# Substitutions in a nanobody against a bacterial response regulatory domain

The target is a bacterial response regulatory domain-containing protein: MGIESVKPKLIIVDDEALICEIYSEYFSQNGFDVFTANSVIEAIKIIKAKNPDIILSDVVMPVQDGFNLFEKVQLYNPSTPFVFMTGYEQDKRILKRLAKIGKKCITKPIRLDKLLELIKSEIKE

The starting nanobody, numbered sequentially along its chain: QVQLVESGGGLVQAGGSLRLSCAASGRTFSEYSVGWFRQAPGKERDIVAAISRDGKQTYYADSVKGRFTISRDNAKNTVYLQMNSLKPEDTAVYYCNAFRRNPGSGRGETSWGQGTQVTVSS

Backbone model:
């Protein structure tokens, strides 16, 4: 088939599998082709294979964190929209680093309708 | 493919309680995480609560924390939503949703029930 998908591709990266499942269901029902990963290593494989239109990643994850993922994505495709999310218990070092990078960061738990608005606004032609 | 049937909805006065059930057939329910979603008239479908496959992790929307409890009994292939201290704004059709990741693909499998009406009168 030579028909390209009209659905934007979103990857959700979070080591909490339940979060991935909840967000995946929500965004799939709202017009996204959704992929999930529970680690940076898994995420990189999927990003390279599927070339998503936007990445939503938790900041704090074991072994490699969301900043490690961001750095690897910047080397691969620096124009890919990237949104961080974090628990409201994050320390000031993370907030300072996010401000330096200049990327939006969403505090979990978040209203899913607000997250949808943000994700839609980050996608460009 | 898993099939889902919700039950336990109805009419209740504000401050009352209801217990919703979501029974599964067709596949072993323990392979799925389960969420309850609701859709009020004129609004989009919102998540209410969710529970992991083994029942050890839960999620609650801020609007229901402390009032609603999700639980599962994998031996009976059933998930429950205990709804206490009900308010008129909880009035909605409640849907059960089952989700699992397909191994190696990054994609998920999902199924929805047909919904059960909850009406909370003031």
């Amino acid at each position: 088939m030579g028909i390209e998908s009209v659905k934007p591709k979103l990857i959700i990266v979070d080591d909490e599998a339940l979060i991935c499942e909840i967000y995946s269901e929500y965004f799939s029902q709202n017009g996204f082709d959704v992929f999930t990963a529970n680690s940076v290593i898994e995420a990189i494989k999927i990003i390279k294979a599927k070339n998503p239109d936007i990445i939503l990643s938790d900041v704090v994850m074991p072994v490699q964190d969301g900043f490690n993922l961001f750095e690897k994505v910047q080397l691969y495709n620096p124009s890919t929209p990237f949104v961080f999310m974090t628990g409201y218990e994050q320390d000031k070092r993370i907030l300072k680093r996010l401000a330096k990078i200049g990327k939006k960061c969403i505090t979990k738990p978040i209203r899913l309708d607000k997250l949808l608005e943000l994700i839609k606004s980050e996608i460009k032609e | 493919q898993v099939q889902l049937v919700e039950s336990g909805g109805g009419l209740v006065q504000a401050g009352g309680s209801l217990r919703l059930s979501c029974a599964a057939s067709g596949r072993t329910f323990s392979e799925y995480s389960v969420g309850w979603f609701r859709q009020a008239p004129g609004k989009e479908r919102d998540i209410v609560a969710a529970i992991s496959r083994d029942g050890k992790q839960t999620y609650y929307a801020d609007s229901v924390k402390g009032r609603f409890t999700i639980s599962r009994d994998n031996a009976k292939n059933t998930v429950y939503l205990q709804m206490n201290s009900l308010k008129p704004e909880d009035t909605a059709v409640y849907y059960c949703n089952a989700f699992r990741r397909n191994p190696g693909s990054g994609r998920g499998e999902t199924s929805w029930g047909q919904g059960t009406q909850v009406t909370v009168s003031s």

All structures and effects on binding here are a prediction model's estimates, not measurements.

1. What happens with S to T at position 33 in CDR1 and R to G at position 107 in CDR3? The pair scores below the starting design, which remains the baseline. Neither version is placed reliably on the target, so contacts cannot explain the difference.

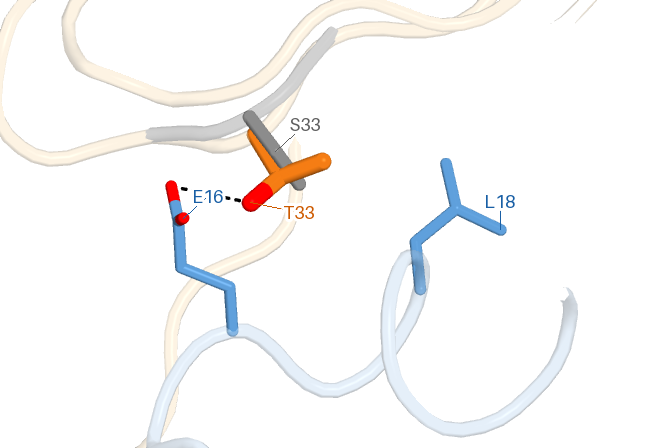
S to T at position 33 near target E16 and L18, the old binder overlaid on the new pose, with the old side chain gray, the new orange and target residues blue. In every panel, a dashed line is a polar contact in that particular model; the discussion ignores those that don't recur across predictions.

2. How does the binder fare with A to P at position 50 in CDR2 and F to W at position 99 in CDR3? The calculation disfavors the pair. Proline restricts the backbone and tryptophan adds bulk, but with the binding mode still uncertain, neither can be blamed.

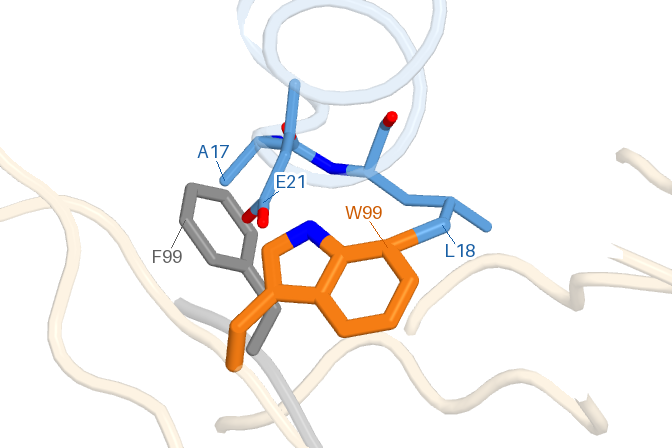
F to W at position 99 near target A17, L18 and E21, with the old binder overlaid on the new pose.

3. What about S to R at position 33 with G to M at position 106 in CDR3? Predicted affinity is lower. Both small residues become long ones, but there is no dependable pose in which to judge their fit.

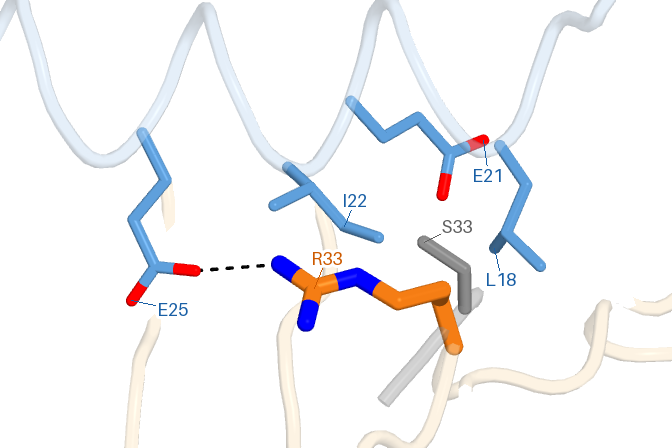
S to R at position 33, with target L18, E21, I22 and E25.

4. What follows from A to S at position 50 and N to T at position 97, just before CDR3? This variant comes out behind in the prediction. Its placement is also unresolved, leaving the cause unknown.

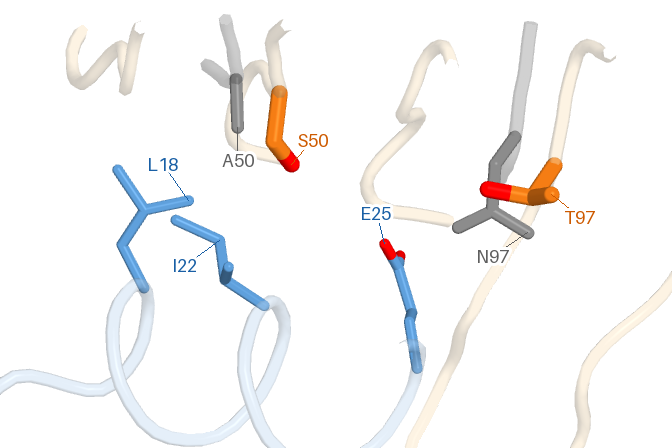
A to S at position 50 and N to T at position 97, with target L18, I22 and E25.

5. How do R to K at position 53 and Q to R at position 57, both in CDR2, compare? Together they score above the starting design and become the baseline. The binder now has a credible pose, with R57 lying against target E16 and forming a salt bridge to it, while K53 makes no consistent contact. The charge pairing is a plausible cause, though the substitutions are not tested separately.

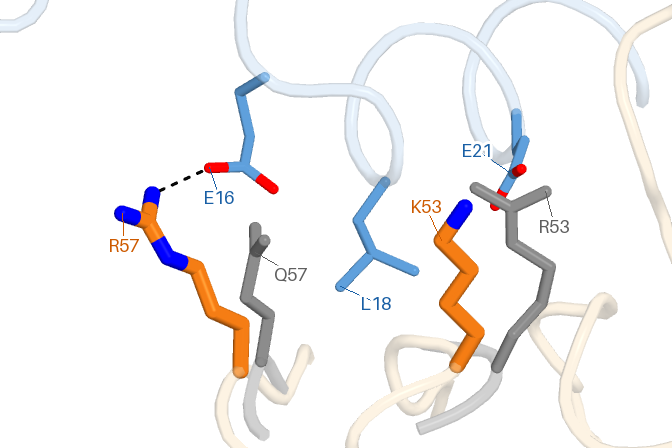
Q to R at position 57 and R to K at position 53, with target E16, L18 and E21.

6. What does G to V at position 108 in CDR3 do? Predicted affinity is much higher, and V108 joins the baseline. Glycine had no lasting contact, whereas valine rests against E21 and S24 on a target helix. Binder F99 also gains packing against target E25, and binder G106 and R107 gain hydrogen bonds to target T36 and the V34 backbone, respectively. The branched side chain probably fills a gap and steadies the loop beside the target's strand.

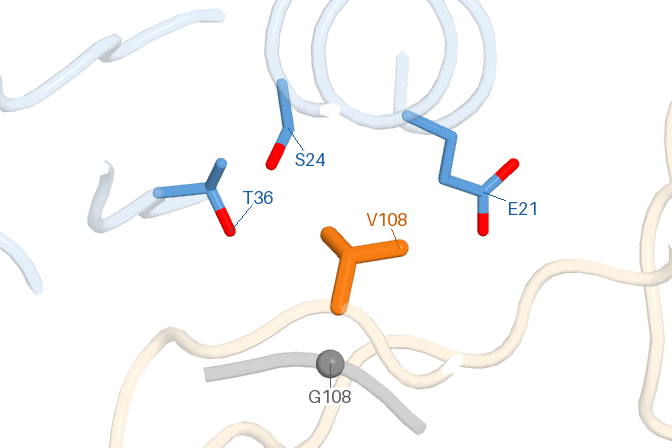
G to V at position 108, with target E21, S24 and T36.

7. What is the effect of R to L at position 100 and R to I at position 101, both in CDR3? The pair is expected to hurt. L100 only grazes target E21, as the arginine did. R101 had hydrogen-bonded to target T36 and N38, lain across A37 and formed a salt bridge with E42; I101 instead meets target A17 and E21. Binder A50 also loses contact with target L18. Removing two positive charges near an acidic surface may matter, but their shares cannot be separated.

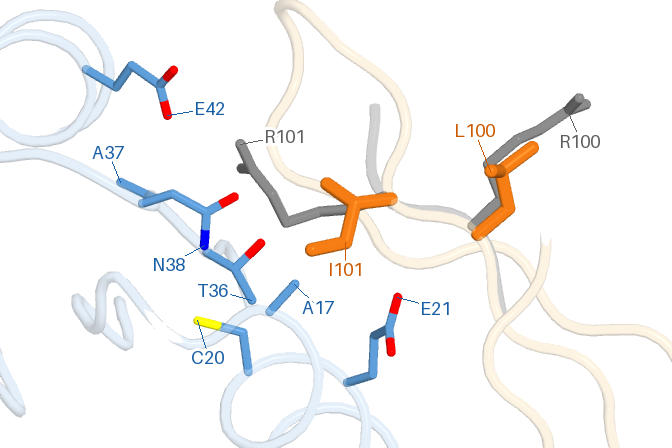
R to I at position 101 and R to L at position 100, with target A17, E21, T36, N38 and E42.

8. Does S to D at position 52 in CDR2 matter? It scores about level with the baseline, which stays. Both side chains merely brush target L18, suggesting that this marginal position can take a small charged group.

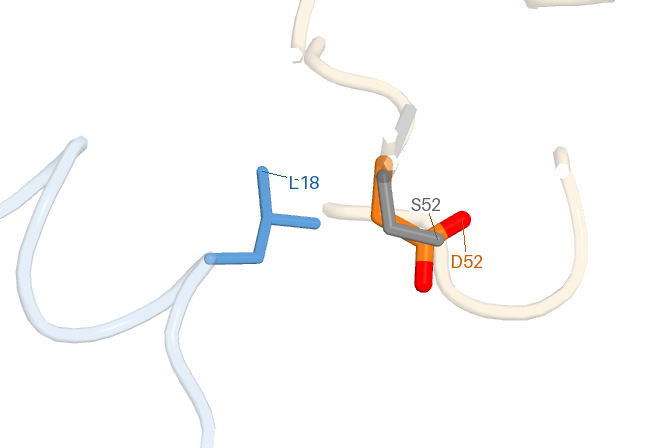
S to D at position 52, with target L18.

9. What comes of Y to M at position 59 in CDR2 and T to R at position 110 in CDR3? Predicted affinity is essentially unchanged, and neither is kept. Y59 lay against target I22, while flexible M59 reaches L18 and I19 as well. T110 only skimmed target E25, whereas R110 forms a salt bridge with it and hydrogen-bonds to target S24 and S28. Binder F99 gains contact with target I22 too. The richer contacts do not explain the level result.

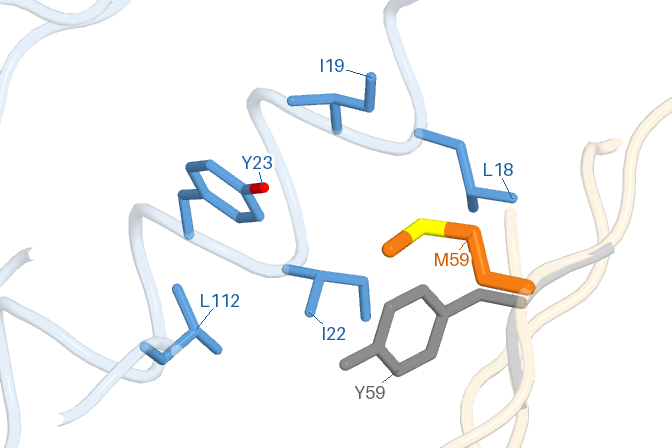
Y to M at position 59, with target L18, I19 and I22.

10. How does the model treat S to I at position 52 with P to D at position 103 in CDR3? The variant scores far below the baseline. Binder S52 and P103 had only light contact with target L18 and E42, respectively, yet the pose now becomes unreliable. Aspartate could be repelled by E42, or isoleucine could crowd CDR2, but neither effect is isolated.

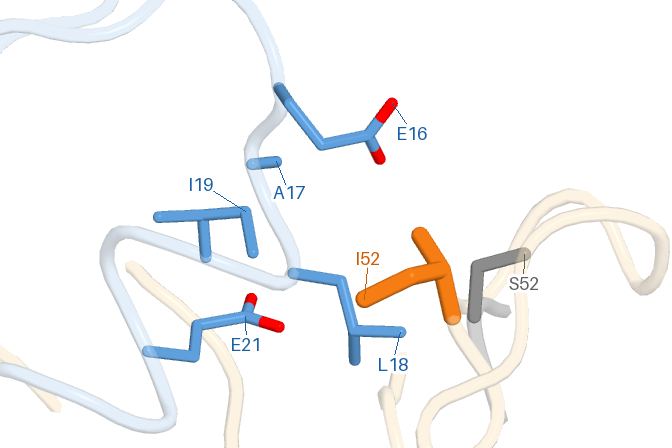
S to I at position 52 near target E16, L18 and E21, with the variant overlaid on the earlier pose.

11. What happens when S to R at position 33 accompanies R to M at position 107? The calculation strongly disfavors them, and no trustworthy pose remains. Binder S33 had hydrogen-bonded to target E21. R107 had formed a salt bridge with target D33, a hydrogen bond to the V34 backbone and a contact with F35. Methionine cannot replace that charge, and arginine may be too long at position 33; either could contribute.

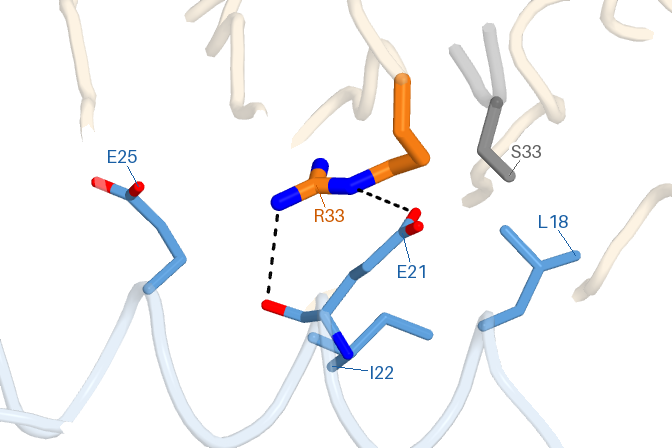
S to R at position 33, with target L18, E21, I22 and E25.

12. What does G to V at position 106 do? It comes out far behind in the prediction. Valine adds packing against target F35 and I46 and keeps the backbone-to-backbone hydrogen bond with T36, though glycine's other bond to T36 is gone. Binder R101 loses a hydrogen bond to target T36 and its packing against N38, and framework F37 leaves target E25. Gains elsewhere, binder I47 against target L112 and binder T110 and W112 bonding to target E25, do not compensate. Glycine probably permits a close fit that valine distorts.

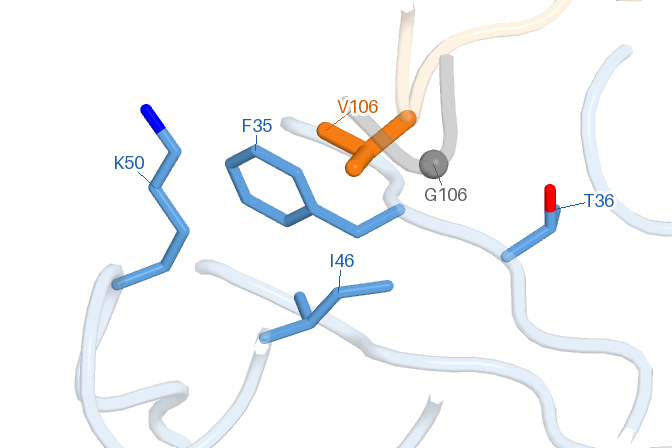
G to V at position 106, with target F35, T36 and I46.

13. How about S to E at position 52 with R to Y at position 101? Predicted affinity is much lower. E52 sits more fully against target L18 than serine did, but Y101 trades arginine's hydrogen bonds and salt bridge for glancing contact with target T36 and E42. Binder G106 also loses a hydrogen bond to T36. The ring may disturb CDR3, or the glutamate may suit this acidic surface poorly.

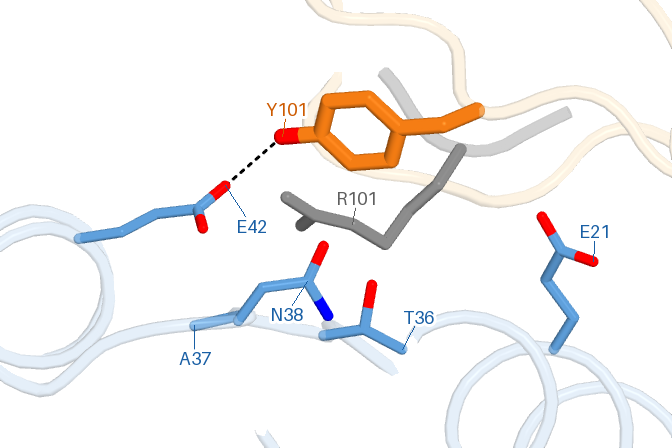
R to Y at position 101, with target T36, N38 and E42.

14. Does P to V at position 103 alter the picture? The calculation has no real preference, so proline stays. Each makes only faint contact with target E42. Proline's ring appears dispensable, which suggests that its loss alone does not account for trial 10.

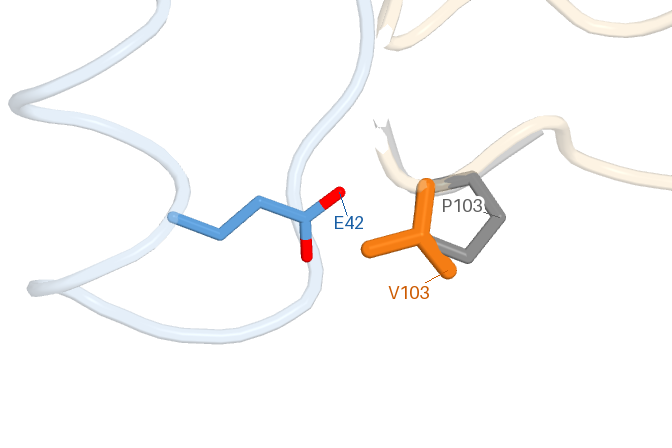
P to V at position 103, with target E42.

15. What does R to S at position 101 do by itself? It roughly ties with the baseline in the prediction and is not adopted. Serine gives up arginine's contacts with target T36, A37, N38 and E42 and hydrogen-bonds to target E21 instead. That network therefore seems replaceable, and trials 7 and 13 more likely reflect the bulkier, less polar replacements or their companion substitutions.

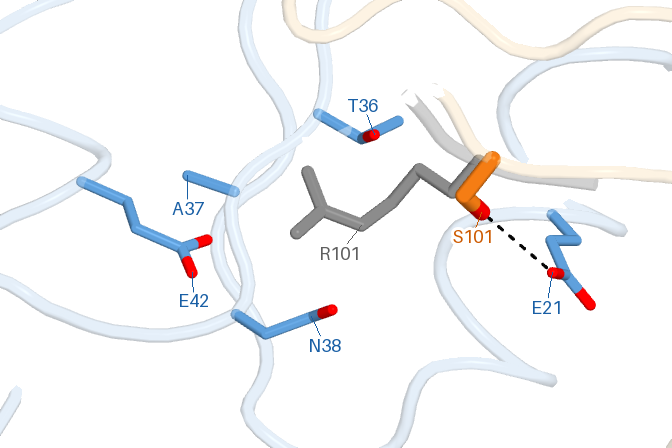
R to S at position 101, with target E21, T36, N38 and E42.

16. What is the result of V to A at position 108? It is expected to hurt greatly. Where valine nestled against target E21 and S24, alanine just reaches S24. Binder R107 loses its hydrogen bond to the target V34 backbone, and R101 its packing against target N38. As with glycine, the side chain seems too small to brace the loop.

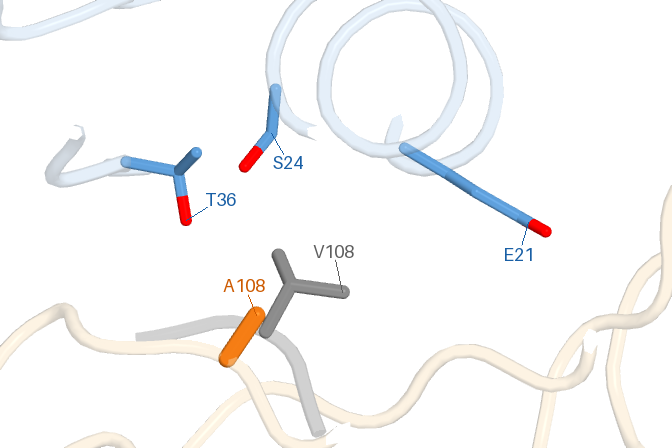
V to A at position 108, with target E21, S24 and T36.

17. How do F to L at position 99 and T to S at position 110 fare? The calculation favors the pair, and both enter the baseline. L99 keeps phenylalanine's packing against target E21 and E25. S110 hydrogen-bonds to E25, which threonine only skimmed, and framework W112 gains a hydrogen bond to it too. Smaller side chains may let this region settle closer, though neither earns the credit alone.

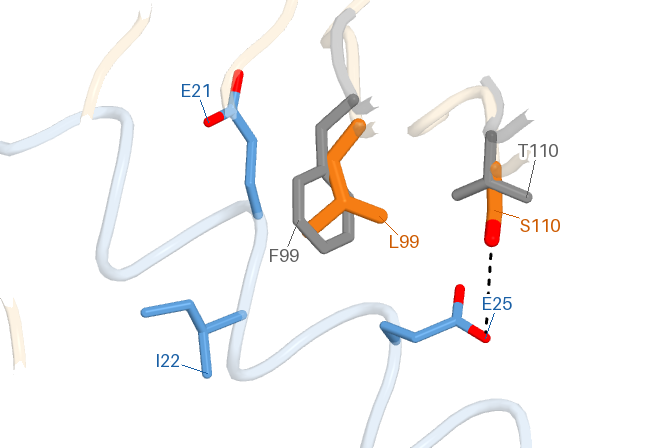
F to L at position 99 and T to S at position 110, with target E21, I22 and E25.

The best design carries K53, R57, L99, V108 and S110, and scores far above the start with a confidently modelled interface: QVQLVESGGGLVQAGGSLRLSCAASGRTFSEYSVGWFRQAPGKERDIVAAISKDGKRTYYADSVKGRFTISRDNAKNTVYLQMNSLKPEDTAVYYCNALRRNPGSGRVESSWGQGTQVTVSS

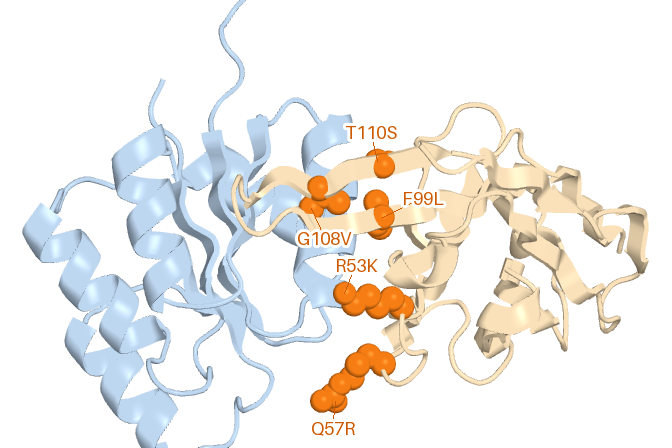
The final complex, with the target pale blue, the binder pale orange and side chains that differ from the start as orange spheres.

The predictions favor a binder that grips both a helix and the neighboring strand of this target. The clearest preferences lie in CDR3: valine over glycine or alanine at position 108, against target E21 and S24, and glycine over valine at position 106, where the backbone pairs with target T36.

The target's acidic residues are met by positive or hydrogen-bonding groups: binder R57 at E16, R107 at D33, S33 at E21, and S110 and W112 at E25. Binder L99 and F37 add packing against that helix, while I47, A50 and Y59 cover the hydrophobic patch of target L18, I22 and L112. Support for these comes from modelled contacts and paired substitutions.

There is more freedom at binder position 101 (arginine or serine), position 52 (serine or aspartate) and position 103 (proline or valine). The calculations argue against shrinking position 108 or enlarging position 106 and, less conclusively, against arginine at position 33, bulky hydrophobic residues at position 101, losing R107 or placing an acid near target E42. Extra contacts alone do not ensure higher predicted affinity, especially when they unsettle CDR3.